The starting design is a 122-residue nanobody modelled against a contact-dependent growth inhibition system immunity protein from Streptomyces.

Target sequence: MRVPLGELSAADLRTLLSRQVALPYVLPFAVRLLIEEPLLDACFYEGDLLLAAVNAPASAWALLPEPGARLRAVITTLPEAMVAGLTRGAAEDLARFVARPEMLR

Starting nanobody: QVQLQESGGGLVQAGGSLRLSCAASGRTDSIIYVGWFRQAPGKEREFVAAVRWRSGKTYNADSVKGRFTISRDNAKNTVSLQMNSLKPEDTAVYYCAANARGVSSGSVFHYWGQGTQVTVSS

Modelled complex:
Amino acid sequence: MRVPLGELSAADLRTLLSRQVALPYVLPFAVRLLIEEPLLDACFYEGDLLLAAVNAPASAWALLPEPGARLRAVITTLPEAMVAGLTRGAAEDLARFVARPEMLR
Amino acid sequence: QVQLQESGGGLVQAGGSLRLSCAASGRTDSIIYVGWFRQAPGKEREFVAAVRWRSGKTYNADSVKGRFTISRDNAKNTVSLQMNSLKPEDTAVYYCAANARGVSSGSVFHYWGQGTQVTVSS
């Protein structure tokens, strides 16, 4: 995919994350969107970009301690009632990501 | 910047109703969510309800589900919380809060009102 990063949509980022393409490059842009609007509906449902990001491999996040910390901080303030309507397992995925200290895994 | 001002708090007997309002001003076109939190003395602040500004989708904490209804009026840039079947445990300071684009903070909700007291007597 040869689109300038400044022109990638939220849907493009969601696709790249799900396909695990260029993760160290894609994840910082996804984080910038998610810290403003964590439950952004990128193409399928509310929270789809967030869940794609937190499910990225720990090896990719290990390269990105600062973006990872920013995303964890925002997730910890996300009310449970706003997560409850997301896909089954979403709350567990978010909790697992938050518990991962500084991407040691 | 977004400014939020609550109104409608007061004293009410158990089983009664109150309607809180939150007026938003400033860069209201940037708002994504508006919500209500509450804090009772000696307790942590807790989420009550929120509405997604553009879609109108609502979220409610389990403790108030079926009793409280959040709604928005886009024409007036206001969000209301209709509180029915009030209980003494609903006694708290109620805060309006907003999430908006263009704010880099460590929190989902980063604009806050000053709070309005709700007291439910038995």

Residues are numbered sequentially along each chain, not by an antibody scheme. Every structure and binding outcome here comes from computation, and none from measurement.

The nanobody meets both acidic and nonpolar surface. From CDR2, R52 forms salt bridges with the target's E37 and E46, while K57 and Y59 also engage E46. I32 in CDR1 rests against E37, and N99 and G102 in CDR3 hydrogen-bond to target E36. Further along CDR3, V108 lies against the target's P38, V74 and L78. Binder residues Y33, F47, Y59 and F109 gather around target M82.

## Mutant 1: I32N and V108F

With I32N in CDR1 and V108F in CDR3, predicted affinity rises over the start. N32 adds a hydrogen bond to target E37, which isoleucine could only lean against. F108 keeps the backbone hydrogen bond to target T77 and the contacts with P38 and L78, trading V74 for L39 and M82. Binder R52 loses its salt bridge to E37 but settles against E46.

A polar group beside an acid and a larger ring in a nonpolar patch both make chemical sense, though their effects cannot be separated. Both edits enter the running best.

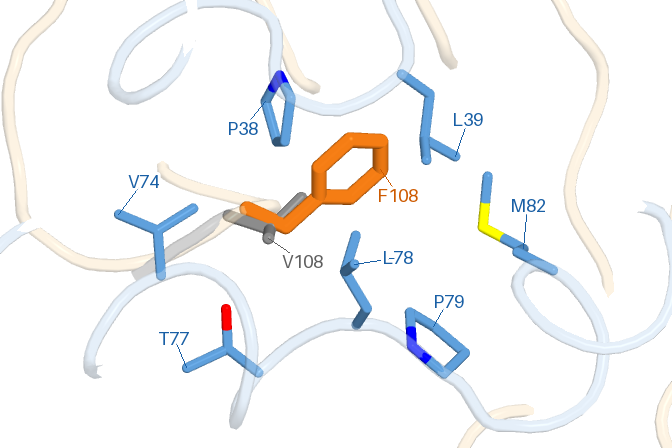
V108F among target P38, L39, L78 and M82, with the old side chain gray, the new one orange and target residues blue. Dashes in these pictures mark polar contacts in a single prediction; the text counts only contacts that most of the models share.

## Mutant 2: N99A and R101G

The CDR3 edits N99A and R101G leave predicted affinity about level. Alanine gives up the hydrogen bond from N99 to the backbone of target E36. Where R101 lay against target E37, glycine only grazes E36 and E37. Neither original side chain seems essential here, and the running best stands.

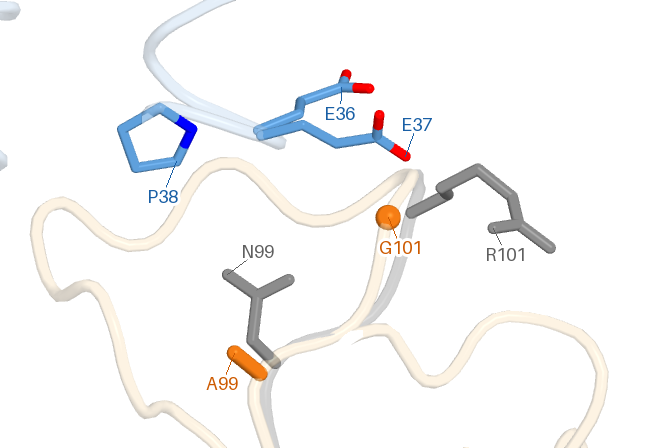
N99A and R101G beside target E36, E37 and P38.

## Mutant 3: F108W

F108W, alone in CDR3, brings a large predicted loss. Tryptophan retains the contacts of phenylalanine and also presses against target T77, while binder Y33 loses touch with target L39. The bulkier ring may be too much for this space and disturb its neighbours. Touching more of the target need not mean fitting it better, and F108 stays.

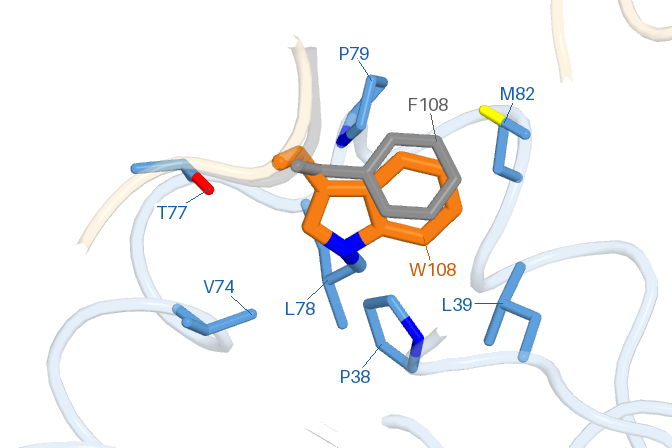
F108W amid target P38, L39, T77, L78 and M82.

## Mutant 4: A100G and S104E

Combining A100G and S104E in CDR3 makes little difference to the prediction. Position 100 only skims target E36, before and after. E104 turns the serine's hydrogen bond with target R70 into a salt bridge and also meets I35. The cost of stripping water from the charges may offset their attraction. Neither edit is kept.

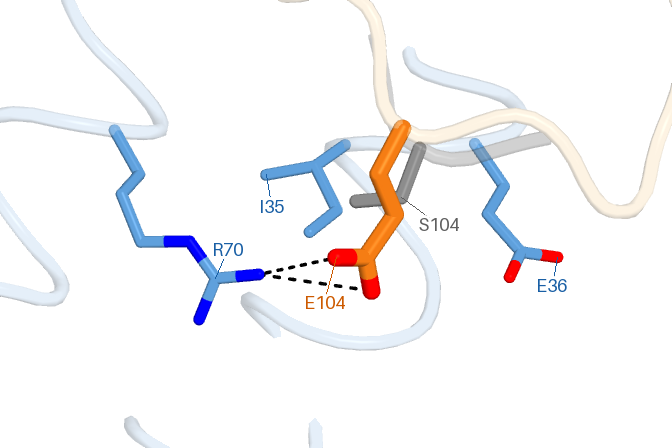
S104E near target I35, E36 and R70.

## Mutant 5: A50L and Y59Q

The modelled interaction gets much weaker with A50L and Y59Q in CDR2. Both positions still touch target M82, but Q59 hydrogen-bonds to the backbone of A81 where tyrosine bonded to E46. Elsewhere in the binder, K57 loses its salt bridge to E46, F47 leaves M82 and Y33 leaves L39. Crowding by leucine, removal of the tyrosine or both could explain this wide disturbance, and the pair is dropped.

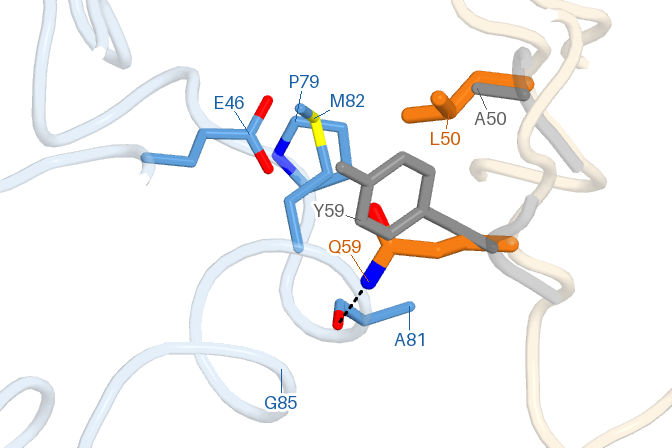
A50L and Y59Q with target E46, A81, M82 and G85.

## Mutant 6: K57D and N99F

K57D in CDR2 with N99F in CDR3 ranks far lower in the prediction. D57 makes no lasting contact, and an acid is a poor substitute for the lysine that paired with target E46. F99 lies against target E36 and P38 but cannot make the asparagine's hydrogen bond, and binder N32 no longer rests against E37. The charge reversal is a natural suspect, although the new ring may share the blame. Both edits are discarded.

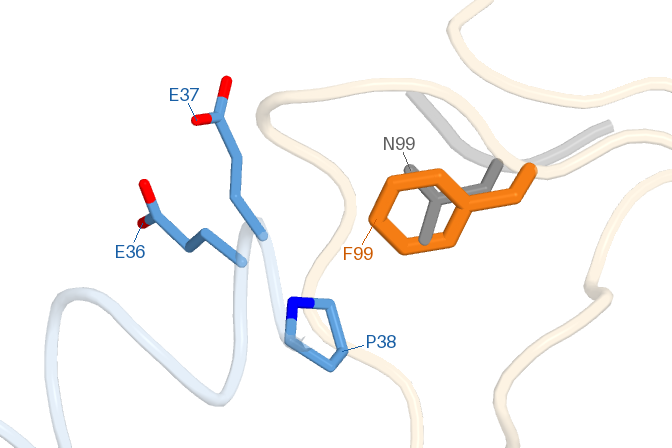
N99F next to target E36, E37 and P38.

## Mutant 7: G106D

Predicted affinity hardly moves with G106D in CDR3. Glycine only brushed the target's A73, V74 and T77. Aspartate forms a salt bridge with R70, touches A73 and gains a backbone-to-backbone hydrogen bond with V74. As in mutant 4, an acid paired with R70 shows no clear benefit, so the running best is unchanged.

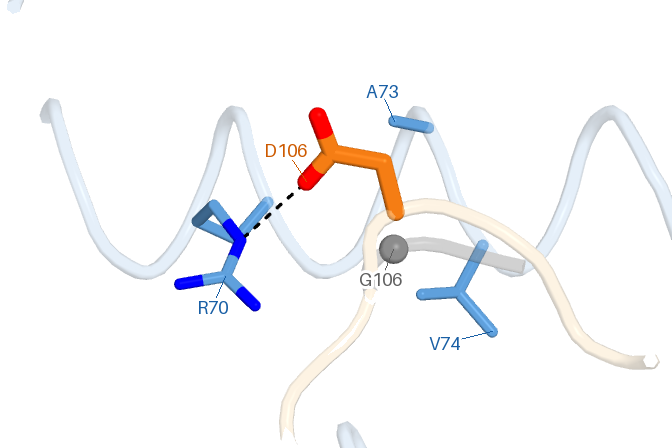
G106D beside target R70, A73 and V74.

## Mutant 8: S107T and F109W

The mutant carrying S107T and F109W in CDR3 comes out behind in the prediction. T107 sits against target T77 more firmly than serine did, and W109 meets the same target residues as phenylalanine, P79 and M82. These contacts do not explain the loss. The larger ring may fit less well, but it is not tested alone, and neither edit goes forward.

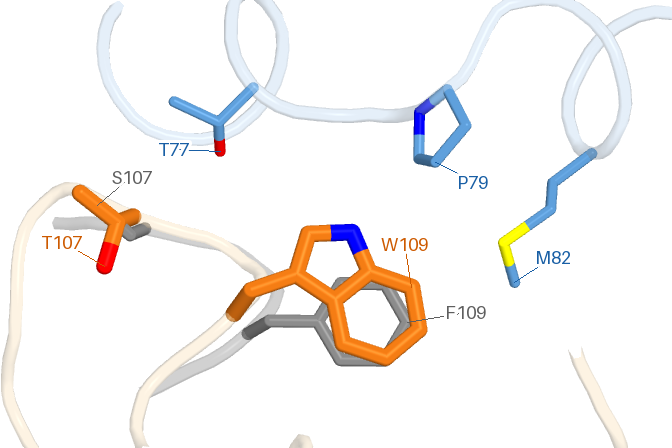
S107T and F109W against target T77, P79 and M82.

## Mutant 9: R52N

R52N in CDR2 ranks about level with the running best in the prediction. A hydrogen bond to target E46 replaces the arginine's salt bridge, and binder Y59 picks up contact with target G85. A neutral polar partner for E46 appears sufficient at this position. With no gain, R52 remains for now.

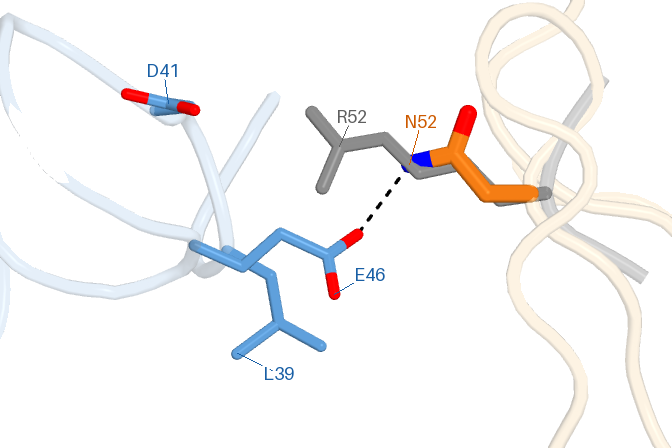
R52N near target L39, D41 and E46.

## Mutant 10: S107K

S107K in CDR3 yields neither a predicted gain nor a predicted loss. Like serine, lysine makes only glancing contact with target V74 and T77. The longer, charged side chain finds no partner and probably stays in solvent. It is not adopted.

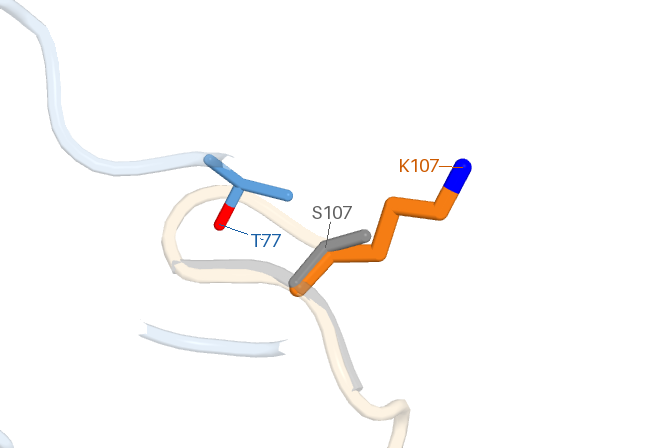
S107K beside target T77.

## Mutant 11: N99Q

N99Q in CDR3 makes the modelled interaction stronger. Glutamine forms the same kind of hydrogen bond to the backbone of target E36 as asparagine did. The differences lie elsewhere: binder R52 regains its salt bridge with target E37, and F108 now reaches target V74.

Since mutant 2 shed the E36 bond at no evident cost, the bond itself is an unlikely explanation. The extra methylene may instead let the loop settle more comfortably. N99Q joins the running best.

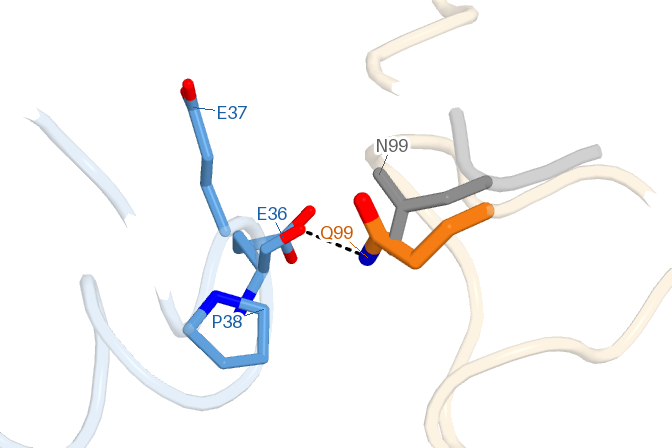
N99Q alongside target E36, E37 and P38.

## Mutant 12: Y33H and Y59K

Predicted affinity falls when Y33H in CDR1 is paired with Y59K in CDR2. In the running best, both tyrosines hydrogen-bond to target E46 and lie against M82. H33 still touches L39 and M82, and K59 touches M82 and G85, but neither bonds to E46. Binder K57 also loses its hydrogen bond to the backbone of G85. Tyrosine seems suited to spanning the nonpolar patch and the acid, and both are retained, though their separate worth is unknown.

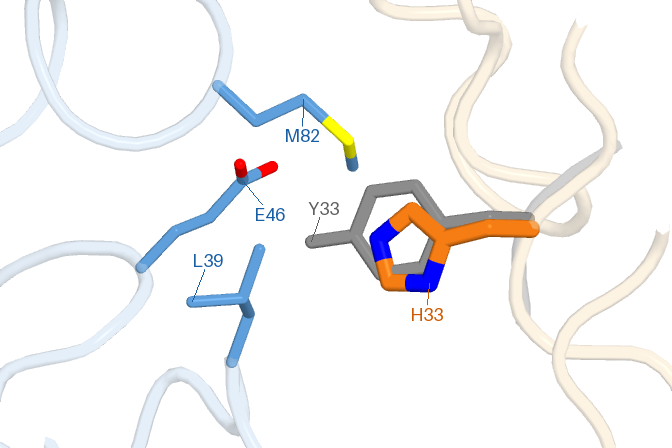
Y33H with target L39, E46 and M82.

## Mutant 13: R52N and F108L

Together, R52N in CDR2 and F108L in CDR3 produce a large predicted loss. R52 now has salt bridges to target E37 and E46 and a hydrogen bond to the backbone of L39, whereas N52 only hydrogen-bonds to E46. L108 loses target L39 and V74 while gaining P79, and binder Y59 gains G85.

R52N was neutral in mutant 9, which suggests that leucine underfills the space at 108. The arginine has more to lose in this background, however, so the cause is uncertain. The pair is set aside.

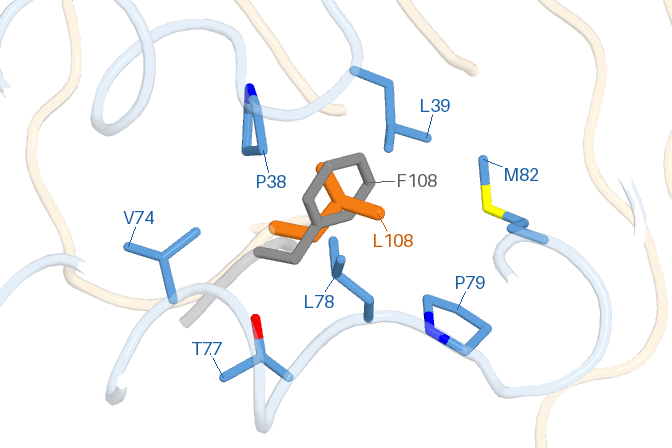
F108L among target P38, L39, V74, L78, P79 and M82.

## Mutant 14: R52N and G106W

With R52N in CDR2 and G106W in CDR3, the design comes out ahead in the prediction. N52 again keeps just a hydrogen bond to target E46, and binder Y59 again reaches G85. Where glycine made only fleeting contact, W106 lies along the target helix at A69, R70 and A73, with a backbone-to-backbone hydrogen bond to V74.

Aspartate made that backbone bond without a gain, so any benefit at 106 more plausibly comes from the broad ring covering the helix. The result also points further toward F108L as the problem in mutant 13. Both edits are carried into the running best.

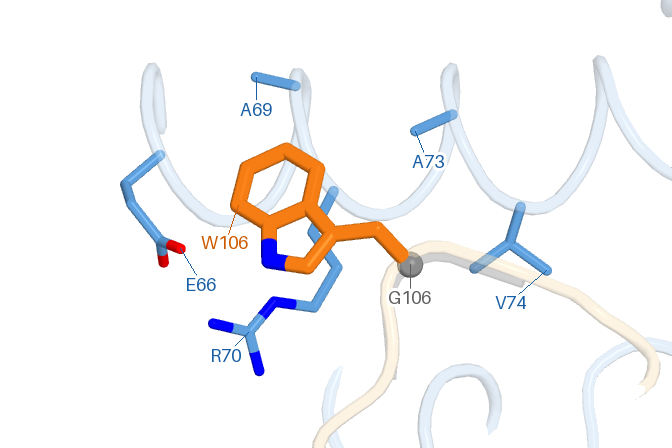
G106W along target A69, R70, A73 and V74.

## Mutant 15: G102R and S105W

Predicted affinity drops steeply with G102R and S105W in CDR3. R102 loses the backbone hydrogen bond that glycine made to target E36. W105 reaches target I35, R70 and V74, far beyond the serine's light touch, and binder F108 adds T77 and P79. Meanwhile K57 loses its salt bridge to E46, S104 its hydrogen bond to R70, and W106 its contact with A69. Two bulky replacements may force the loop to reshape, and both are rejected.

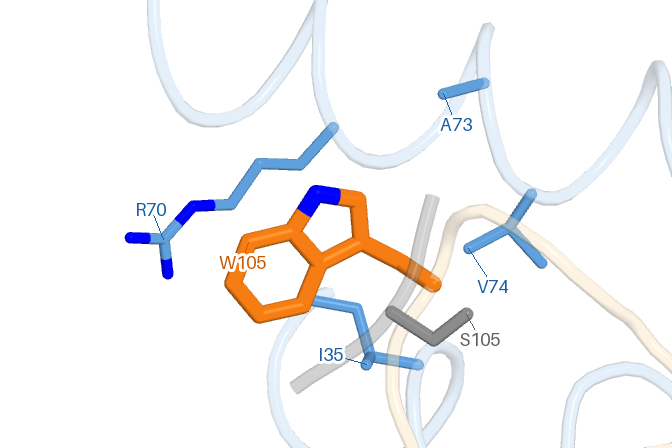
S105W near target I35, R70, A73 and V74.

## Mutant 16: N32S and S105G

N32S in CDR1 plus S105G in CDR3 ranks lower in the prediction. N32 hydrogen-bonds to the backbone of target E36 and rests against E37, while the shorter serine only hydrogen-bonds to E37. Position 105 stays marginal, yet binder S104 again loses R70 and W106 loses A69, and R101 shifts from E36 to E37. These echoes of mutant 15 hint that S105 supports the loop's shape, though N32S could also be costly. The running best holds.

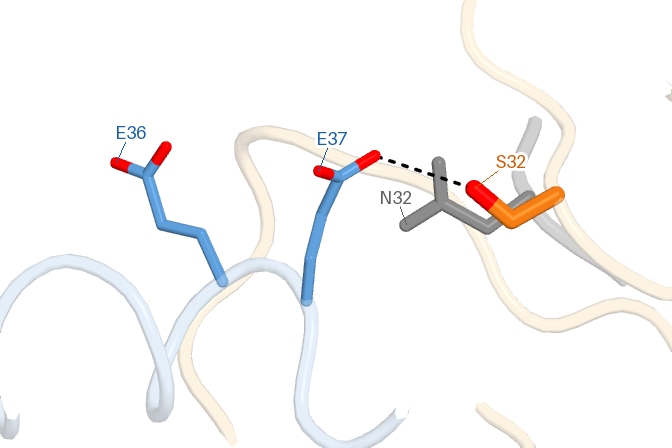
N32S beside target E36 and E37.

## Mutant 17: K57R and W106G

The modelled interaction is about as strong after K57R in CDR2 and W106G in CDR3. R57 preserves the salt bridge to target E46 but not the hydrogen bond to the backbone of G85. G106 gives up the tryptophan's hold on the helix. Either arginine compensates in a way the contacts do not show, or W106 matters less than mutant 14 suggests. K57 and W106 stay.

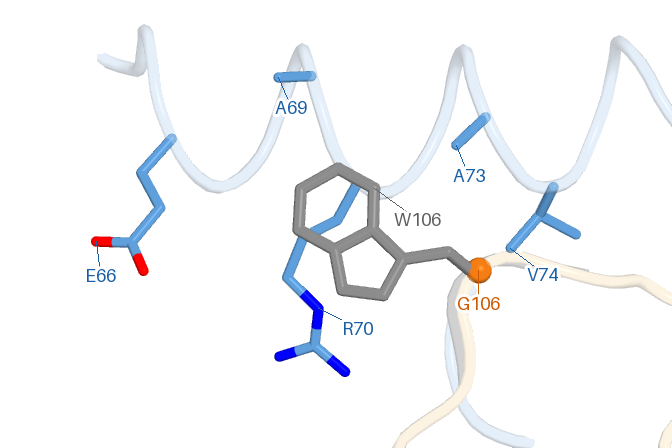
W106G with target A69, R70, A73 and V74.

## Mutant 18: S104R and S107T

S104R and S107T in CDR3 leave the predicted ranking essentially unchanged. R104 replaces a hydrogen bond to target R70 with a nearby like charge, and T107 touches target T77 as serine does. Tolerance of either charge at 104 suggests a forgiving edge of the interface. The result also makes F109W the likelier cause of the loss in mutant 8. Neither edit is taken up.

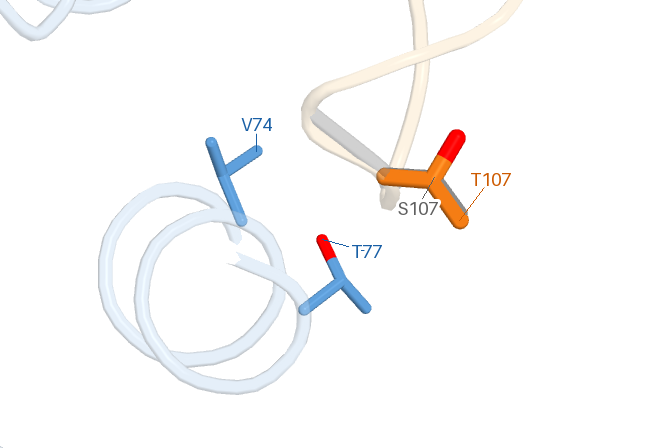
S107T next to target V74 and T77.

## Mutant 19: A50G

A50G in CDR2 keeps predicted affinity about where it was. Glycine loses the alanine's contact with target M82, so that methyl group seems to add little, perhaps because several aromatic side chains already surround the methionine. A50 is retained.

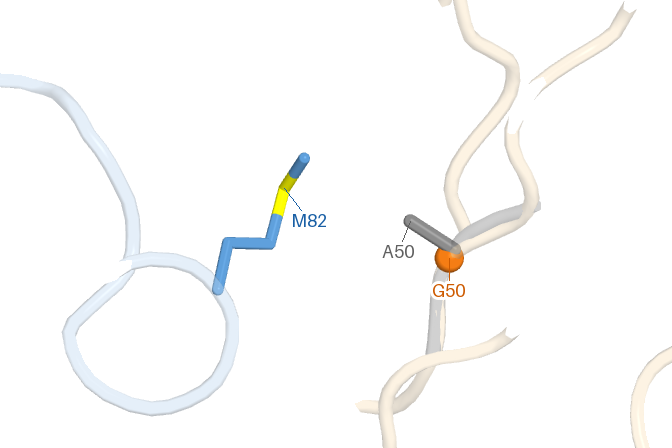
A50G beside target M82.

## The resulting design

The overall best is mutant 14, which differs from the start by I32N, R52N, N99Q, G106W and V108F. It ranks far higher than the start in predicted binding, and its interface is modelled with confidence.

Final nanobody: QVQLQESGGGLVQAGGSLRLSCAASGRTDSINYVGWFRQAPGKEREFVAAVNWRSGKTYNADSVKGRFTISRDNAKNTVSLQMNSLKPEDTAVYYCAAQARGVSSWSFFHYWGQGTQVTVSS

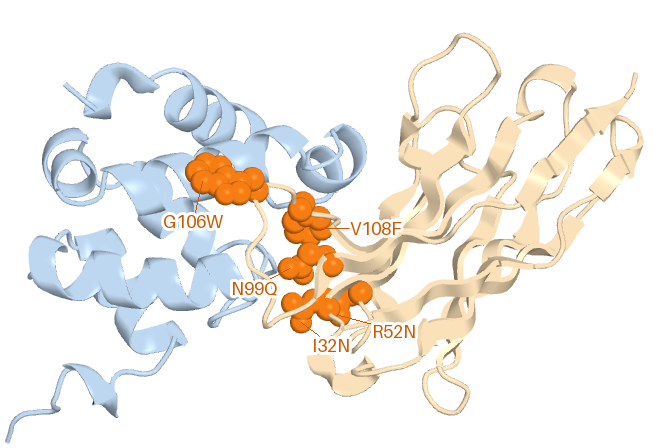
The whole final complex, with the target pale blue, the binder pale orange and the side chains that differ from the start as orange spheres.

## What this target wants

The predictions favor aromatic side chains of the right size on the target's nonpolar patch. Binder F108 fits among P38, L39, V74, L78 and M82, where tryptophan is much worse and leucine probably is too. F47 and F109 cover P79 and M82, and enlarging F109 looks unhelpful. Position 50 is best left small.

Around target E46, the predictions favor hydrogen-bond donors and a positive charge: tyrosines at binder positions 33 and 59, asparagine or arginine at 52, and lysine or possibly arginine at 57. Every mutant that loses the salt bridge from 57 ranks far lower, although each carries two edits. Beside target E36 and E37, glutamine at 99 has the clearest support, with asparagine at 32 and glycine at 102 backed only by paired edits.

The helix bearing target R70 accommodates tryptophan at binder position 106, though its own contribution is uncertain. Positions 104 and 107 tolerate varied side chains, and adding salt bridges to R70 brings no predicted gain. The predictions favor avoiding an acid at 57, joint removal of the tyrosines that reach E46, and added bulk at 102 and 105 together.